# Mutating a minibinder against an XRE family transcriptional regulator

The target is an XRE family transcriptional regulator from Gammaproteobacteria.

Target sequence: MIRFRLKELIVEKEFREQRKITLLEIAEKTGVNRSSLSKMQNPANRHSTTTQAIDSLCRYFRCQVGDLMVYIDDDQIELFNERDDE

Starting binder sequence: SNDHELDAALAGLSERELRRVFSERTRRLARREPEMARKLRAMMRESGDAGDAADMARDVQVEGERRKDPEVRRTMREIAAAVRQIAIRLAQ

Predicted complex (target, then binder):
Amino acid sequence: MIRFRLKELIVEKEFREQRKITLLEIAEKTGVNRSSLSKMQNPANRHSTTTQAIDSLCRYFRCQVGDLMVYIDDDQIELFNERDDE
Amino acid sequence: SNDHELDAALAGLSERELRRVFSERTRRLARREPEMARKLRAMMRESGDAGDAADMARDVQVEGERRKDPEVRRTMREIAAAVRQIAIRLAQ
Repeated sequence: MIRFRLKELIVEKEFREQRKITLLEIAEKTGVNRSSLSKMQNPANRHSTTTQAIDSLCRYFRCQVGDLMVYIDDDQIELFNERDDE
Repeated sequence: SNDHELDAALAGLSERELRRVFSERTRRLARREPEMARKLRAMMRESGDAGDAADMARDVQVEGERRKDPEVRRTMREIAAAVRQIAIRLAQ
């Protein structure tokens, strides 16, 4: 599945700019729906998005696609996320 | 802190009662910040699970701290608390 590194990018940008960043701000500056941003932060969500949204986020965070998203094998996701959900 | 007191004041309310608090506070907010009130209502409609609501509560809290109008700051803090409590109910 695709895991978005949105939380990590937010934390990095907050540290660099010494301020808190909200999903509302990201949505307003990128045009990406805020609900979509919220769902991207949960690896268990198989959230669908567009290349236009990926382009806008990479531009906002000044990062590459590989900094924003990674592919993780579904077996590894289950191992990482939940000891008790098996 | 004020957030702890707000959380405690709302802890006994049901999800339905908390949604009424949310609605009343956003109507109050609309008198000074009508665009923000519309955004918050839309965000609440789109917050279908506990994670969505928790993310919204954080957004509202941070955005409220940025407002210069004390009435707006207080109202947004109250809205964030209501949303935070809704997130707790959704997680149960």

All structures and effects on binding described here are computed predictions, not measurements.

Trial 1. The short version for Glu63 to Lys with Glu65 to Lys: much worse predicted binding than the starting design, our first running best. Both sit on the binder's helix 4, where Glu63 hydrogen-bonds to and rests against target Thr22, and Glu65 only grazes target Lys20. The mutant has no reliable predicted placement. Reversing these charges near a target lysine may be repulsive, but we cannot separate the mutations' effects.

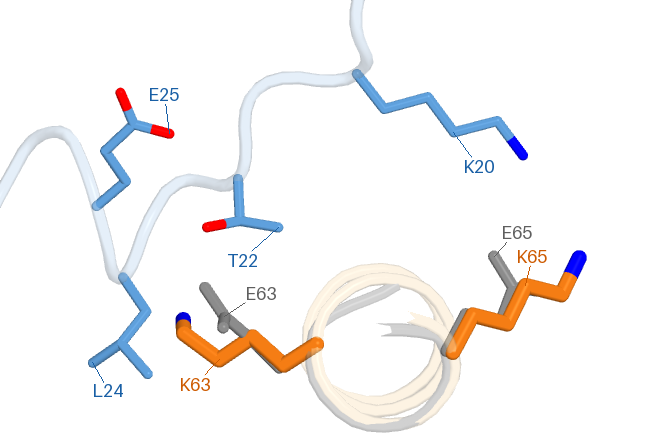
Glu63 to Lys and Glu65 to Lys, overlaid on the earlier pose near target Lys20, Thr22, Leu24 and Glu25, with old side chains gray, new ones orange and target residues blue. Dashes in these pictures mark polar contacts in a single prediction; only those that persist from model to model count as bonds in the text.

Trial 2. The mutant with Lys39 to Asn and Gly51 to Ala is classed as strongly reducing predicted affinity. Binder Lys39, on helix 3, forms a salt bridge with target Glu28, while Gly51, on helix 4, lies just within reach of target Ser38. No convincing complex emerges. Neutral asparagine cannot keep the salt bridge, and alanine's methyl group might crowd the serine; either could matter.

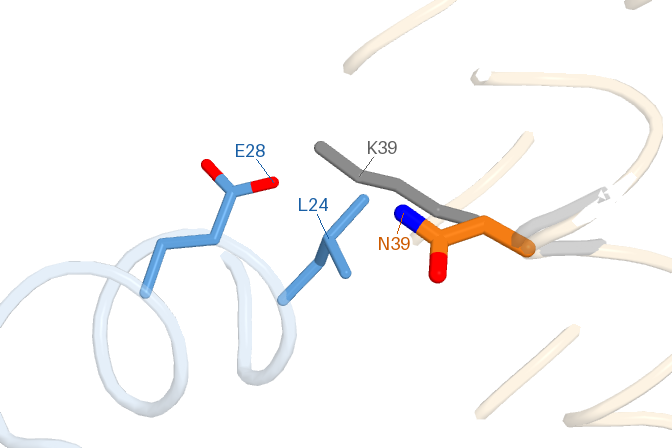
Lys39 to Asn, overlaid on the earlier pose beside target Leu24 and Glu28.

Trial 3. With Asp59 to Glu on the binder, predicted affinity falls far below the running best. From helix 4, Asp59 lies against target Thr22 and Leu23, hydrogen-bonds to the backbone of Leu23 and Leu24, and pairs with Arg34. Glutamate keeps the charge, yet the binding mode becomes uncertain. Backbone hydrogen bonds demand precise geometry, so one extra carbon probably puts the carboxylate out of position.

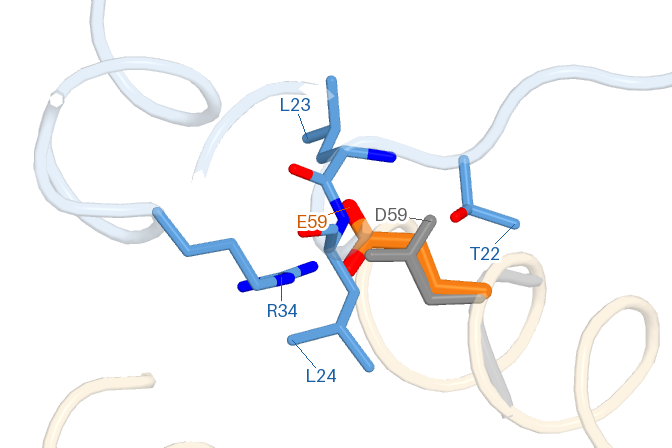
Asp59 to Glu, overlaid on the earlier pose among target Thr22, Leu23, Leu24 and Arg34.

Trial 4. Our note on Glu46 to Ile reads: predicted to be a much worse binder. Glu46, on helix 3, only brushes target Asn33 and Ser35, yet the mutant finds no dependable position. A branched hydrophobic residue may suit this polar edge badly, though such faint contacts do not explain so large a loss.

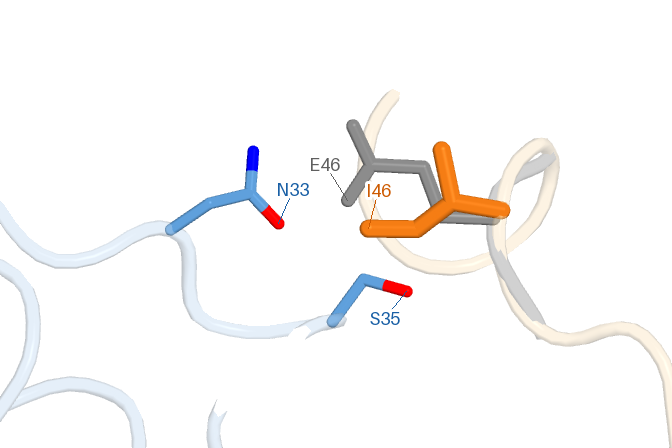
Glu46 to Ile, overlaid on the earlier pose near target Asn33 and Ser35.

Trial 5. Asp52 to Phe with Glu63 to His is expected to make a far poorer binder than the running best. On helix 4, Asp52 hydrogen-bonds to target Ser38 and forms a salt bridge with the target's Lys39, while Glu63 engages target Thr22. The mutant's placement is unreliable. Phenylalanine can make neither of Asp52's polar interactions, and histidine changes the shape and charge facing Thr22, so both are suspects.

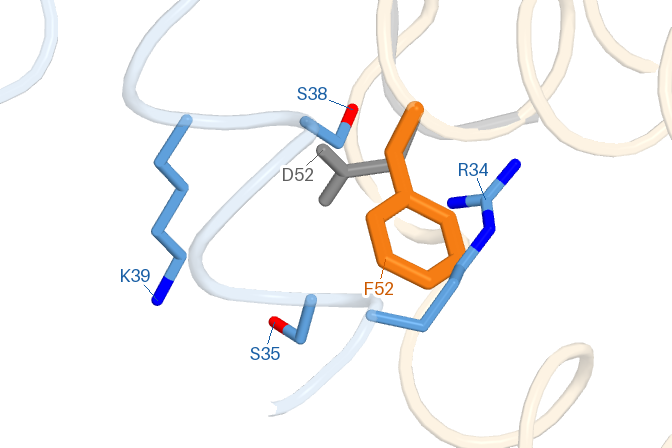
Asp52 to Phe, with target Arg34, Ser35, Ser38 and Lys39.

Trial 6. In short, Arg58 to Leu means much worse modelled binding. Arg58 reaches from helix 4 to form a salt bridge with target Glu14 and a hydrogen bond to the backbone of target Ile21. With leucine, no well-defined complex is predicted. Its short hydrocarbon side chain offers neither charge nor hydrogen-bond donors, which plausibly explains the loss.

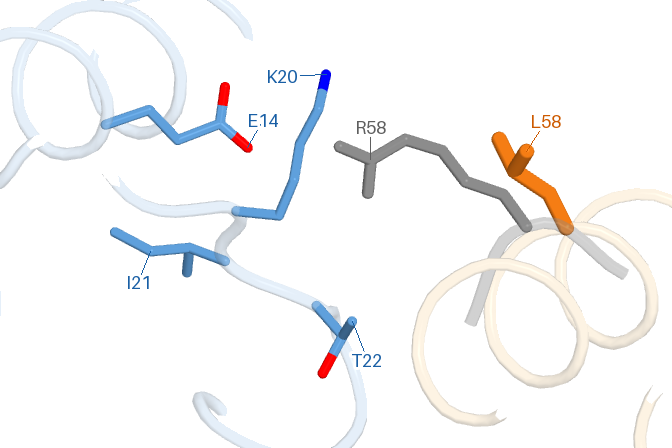
Arg58 to Leu, with target Glu14, Lys20, Ile21 and Thr22.

Trial 7. The Asp59 to Lys mutant counts as sharply affinity-reducing in the prediction, and its position on the target is unresolved. Lysine cannot accept hydrogen bonds from the backbone of target Leu23 and Leu24 as aspartate does, and it brings positive charge toward target Arg34. Taken with trial 3, this suggests that both length and acceptor chemistry matter here.

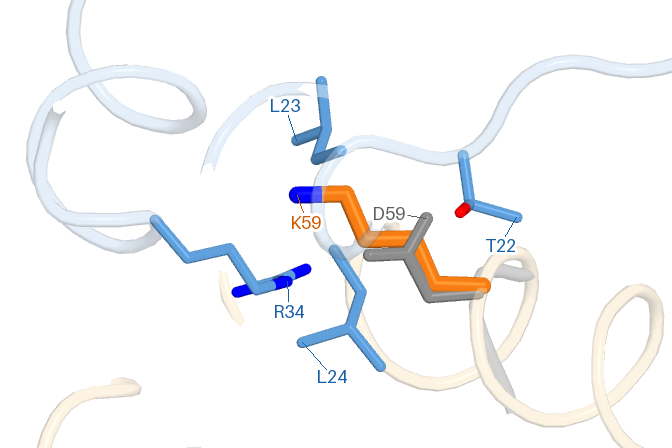
Asp59 to Lys, overlaid on the earlier pose among target Thr22, Leu23, Leu24 and Arg34.

Trial 8. For the variant with Met43 to Ala and Arg58 to Leu, computed affinity decreases relative to the running best. Alanine trims away the helix 3 side chain that lies against target Arg34, and leucine again gives up the links to target Glu14 and Ile21. No trustworthy pose results. Since Arg58 to Leu is damaging alone, we cannot conclude that the alanine is harmful.

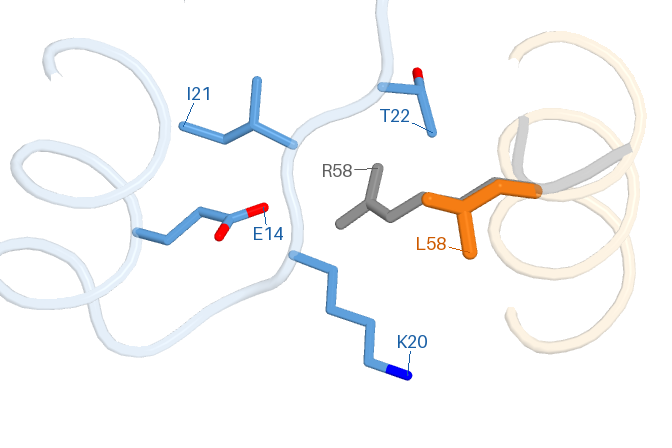
Arg58 to Leu, overlaid on the earlier pose near target Glu14, Lys20, Ile21 and Thr22.

Trial 9. Gly48 to Glu is annotated as a better binder in the prediction, and it becomes the running best. This position lies in the loop between binder helices 3 and 4, and neither residue touches the target consistently here, so direct contacts do not explain the gain. Replacing glycine may stiffen the loop, or the added negative charge may complement nearby basic target residues.

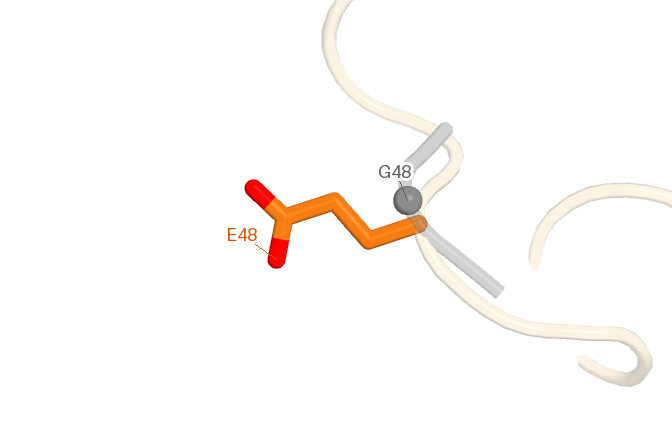
Gly48 to Glu, with no target residue close enough to draw.

Trial 10. Asp52 to Ser with Glu63 to Arg is predicted to give a poorer binder than the running best, which keeps Glu48. Before the mutations, Asp52 engages target Ser38 and Lys39, and Glu63 hydrogen-bonds to target Thr22 while packing against it and Leu24. Afterward, the binder sits differently and neither new residue holds a contact. As in trial 5, losing these acids together seems to unsettle the interface.

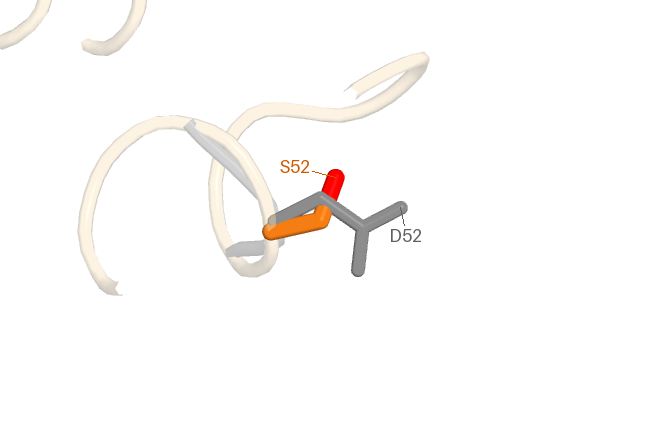
Asp52 to Ser, with the old binder overlaid on the new pose and no target residue close enough to draw.

Trial 11. The brief verdict on Val62 to Asp with Glu65 to Asp: binding is predicted to be far weaker. In the running best, Val62 on helix 4 nestles against target Lys20 and Thr22, and Glu65 now forms a salt bridge with that lysine. The mutant has no credible docking position. Possible causes include a charge replacing nonpolar packing, a shorter reach to Lys20, and aspartate's poor fit in helices.

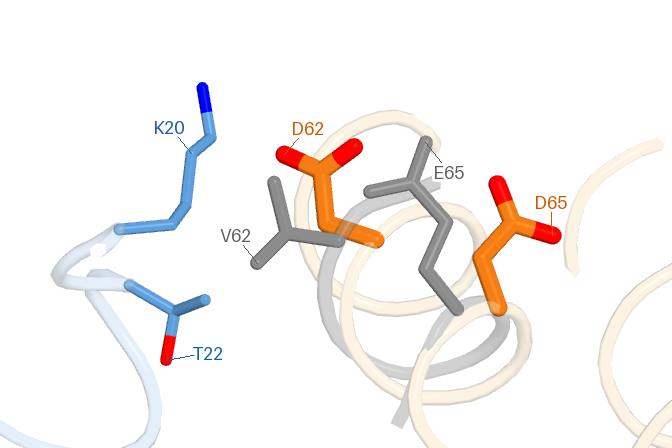
Val62 to Asp and Glu65 to Asp, with target Lys20 and Thr22.

Trial 12. We class the Asp55 to His mutant as reducing predicted affinity. Asp55, on helix 4, fits against target Leu23 and Ser38 and hydrogen-bonds to the serine. Histidine keeps no stable contact, and the binder adopts another pose. The ring is probably too bulky for a spot that suits a small hydrogen-bond acceptor.

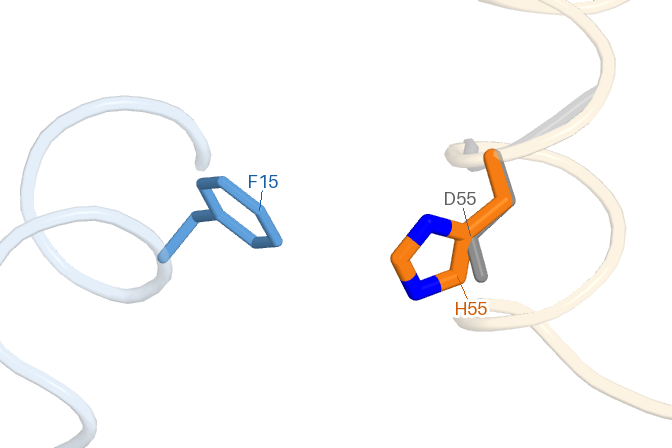
Asp55 to His near target Phe15, with the old binder overlaid on the new pose.

Trial 13. With Ser47 to Val on the binder, modelled affinity rises above the running best, and the mutation joins Glu48. Ser47, in the same loop, only skims target Arg34, and valine makes no lasting contact. The interface offers no explanation, although a branched side chain might restrict the loop's shape favorably.

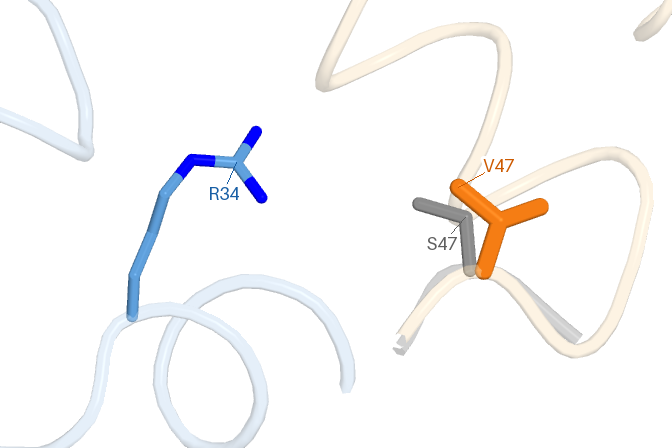
Ser47 to Val, near target Arg34.

Trial 14. The note for Leu40 to Ile with Arg67 to Met is: expected to be a better binder. Both mutations are carried forward. Position 40 is on helix 3 and position 67 in the loop after helix 4, and neither touches the target steadily before or after. Altered internal packing or reduced positive charge might help, but neither mutation can be credited individually.

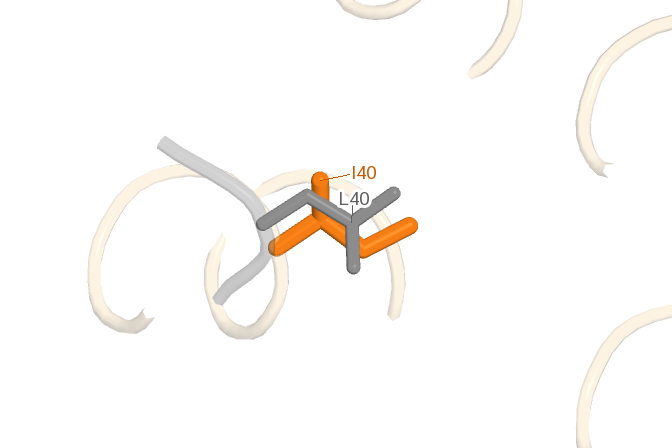
Leu40 to Ile, with no target residue close enough to draw.

Trial 15. Asp59 to Ser is predicted to leave the binder far poorer than the running best. Asp59 no longer pairs with target Arg34 in that design, but still packs against Thr22 and Leu23 and hydrogen-bonds to the Leu23 and Leu24 backbone. With serine, the placement becomes doubtful. A short, neutral hydroxyl apparently cannot replace a precisely positioned carboxylate.

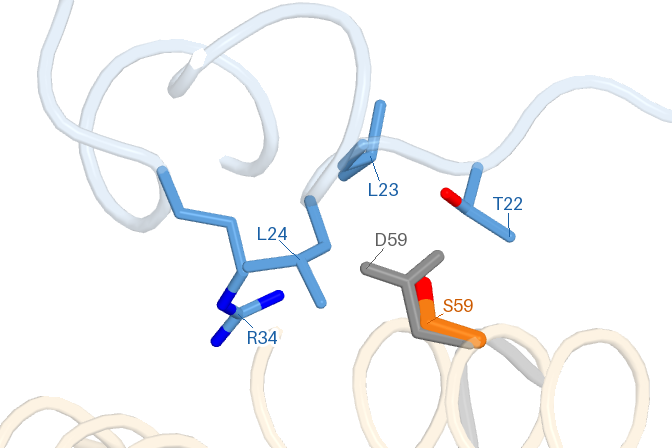
Asp59 to Ser, overlaid on the earlier pose among target Thr22, Leu23, Leu24 and Arg34.

Trial 16. Put briefly, Met43 to Phe with Glu65 to Ala gives much worse computed binding. Phenylalanine packs against target Leu24 and Arg34, as methionine does, but alanine loses the salt bridge to target Lys20. Elsewhere, binder Glu46 gains a salt bridge with Arg34, while Asp55 stops packing against target Ser38 and Glu63 against Leu24. The missing charge, a rigid ring nudging the helices, or both could be responsible.

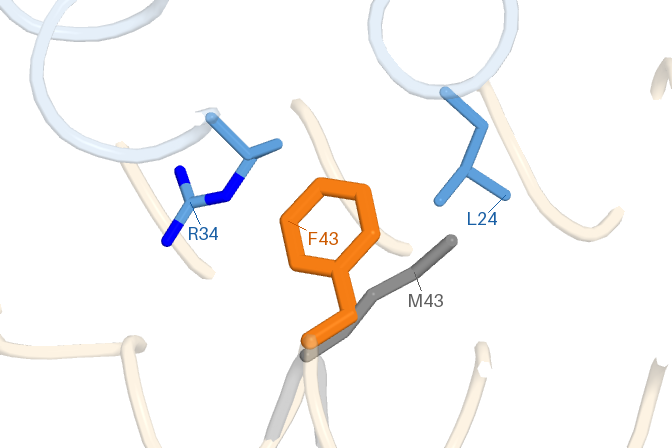
Met43 to Phe, with target Leu24 and Arg34.

Trial 17. The mutant with Asp55 to Glu and Asp59 to Ser is classed as greatly lowering predicted affinity. It lengthens the side chain that hydrogen-bonds to target Ser38 and Gln41 and removes the carboxylate that grips the Leu23 and Leu24 backbone. No clear binding mode remains. Ser59 alone is already very damaging, so we learn only that Glu55 does not rescue it.

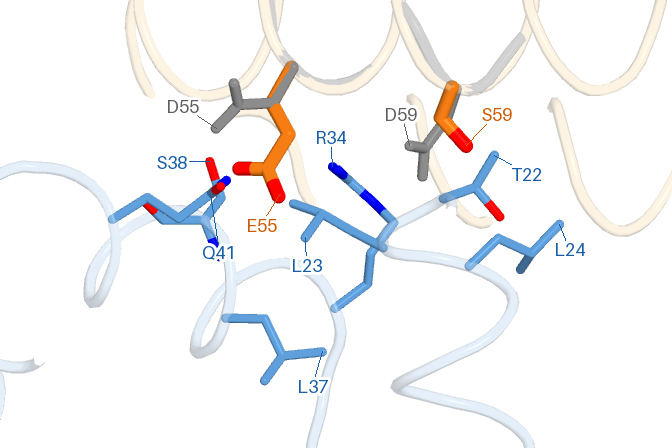
Asp55 to Glu and Asp59 to Ser, overlaid on the earlier pose with target Thr22, Leu23, Leu24, Arg34, Leu37, Ser38 and Gln41.

The overall best is the design from trial 14, carrying Leu40 to Ile, Ser47 to Val, Gly48 to Glu and Arg67 to Met. It is predicted to bind far better than the start, with a confidently modelled interface. Here binder Glu48 forms a salt bridge with the target's Lys39, a contact not evident when that mutation first appears.

Final binder sequence: SNDHELDAALAGLSERELRRVFSERTRRLARREPEMARKIRAMMREVEDAGDAADMARDVQVEGERMKDPEVRRTMREIAAAVRQIAIRLAQ

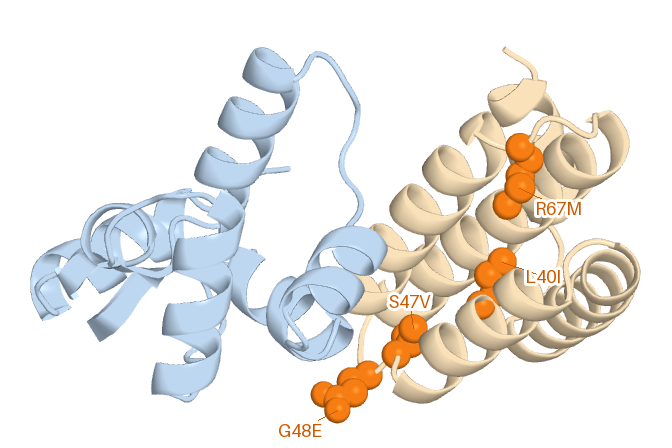
The final complex, with the target pale blue, the binder pale orange and the side chains that differ from the start as orange spheres.

For this target, the predictions favor keeping the polar face of binder helix 4. The clearest needs are aspartate at 59 for the target's Leu23 and Leu24 backbone, a long positive donor at 58 for its Glu14 and Ile21, and a small acceptor at 55 for its Ser38 and Gln41.

Paired mutations give weaker support for keeping binder Asp52 at target Ser38, Glu63 at Thr22, compact nonpolar Val62 against Lys20 and Thr22, and Glu65 within reach of Lys20. The same caution applies on helix 3, where binder Lys39 meets target Glu28 and flexible Met43 covers Leu24 and Arg34.

The predictions argue against changing Asp59's length or charge, putting histidine at 55, or replacing Arg58 or Glu46 with hydrophobic residues. They favor refining the binder's edges and loops, with valine at 47, glutamate at 48, and isoleucine at 40 together with methionine at 67, while leaving the central contacts intact.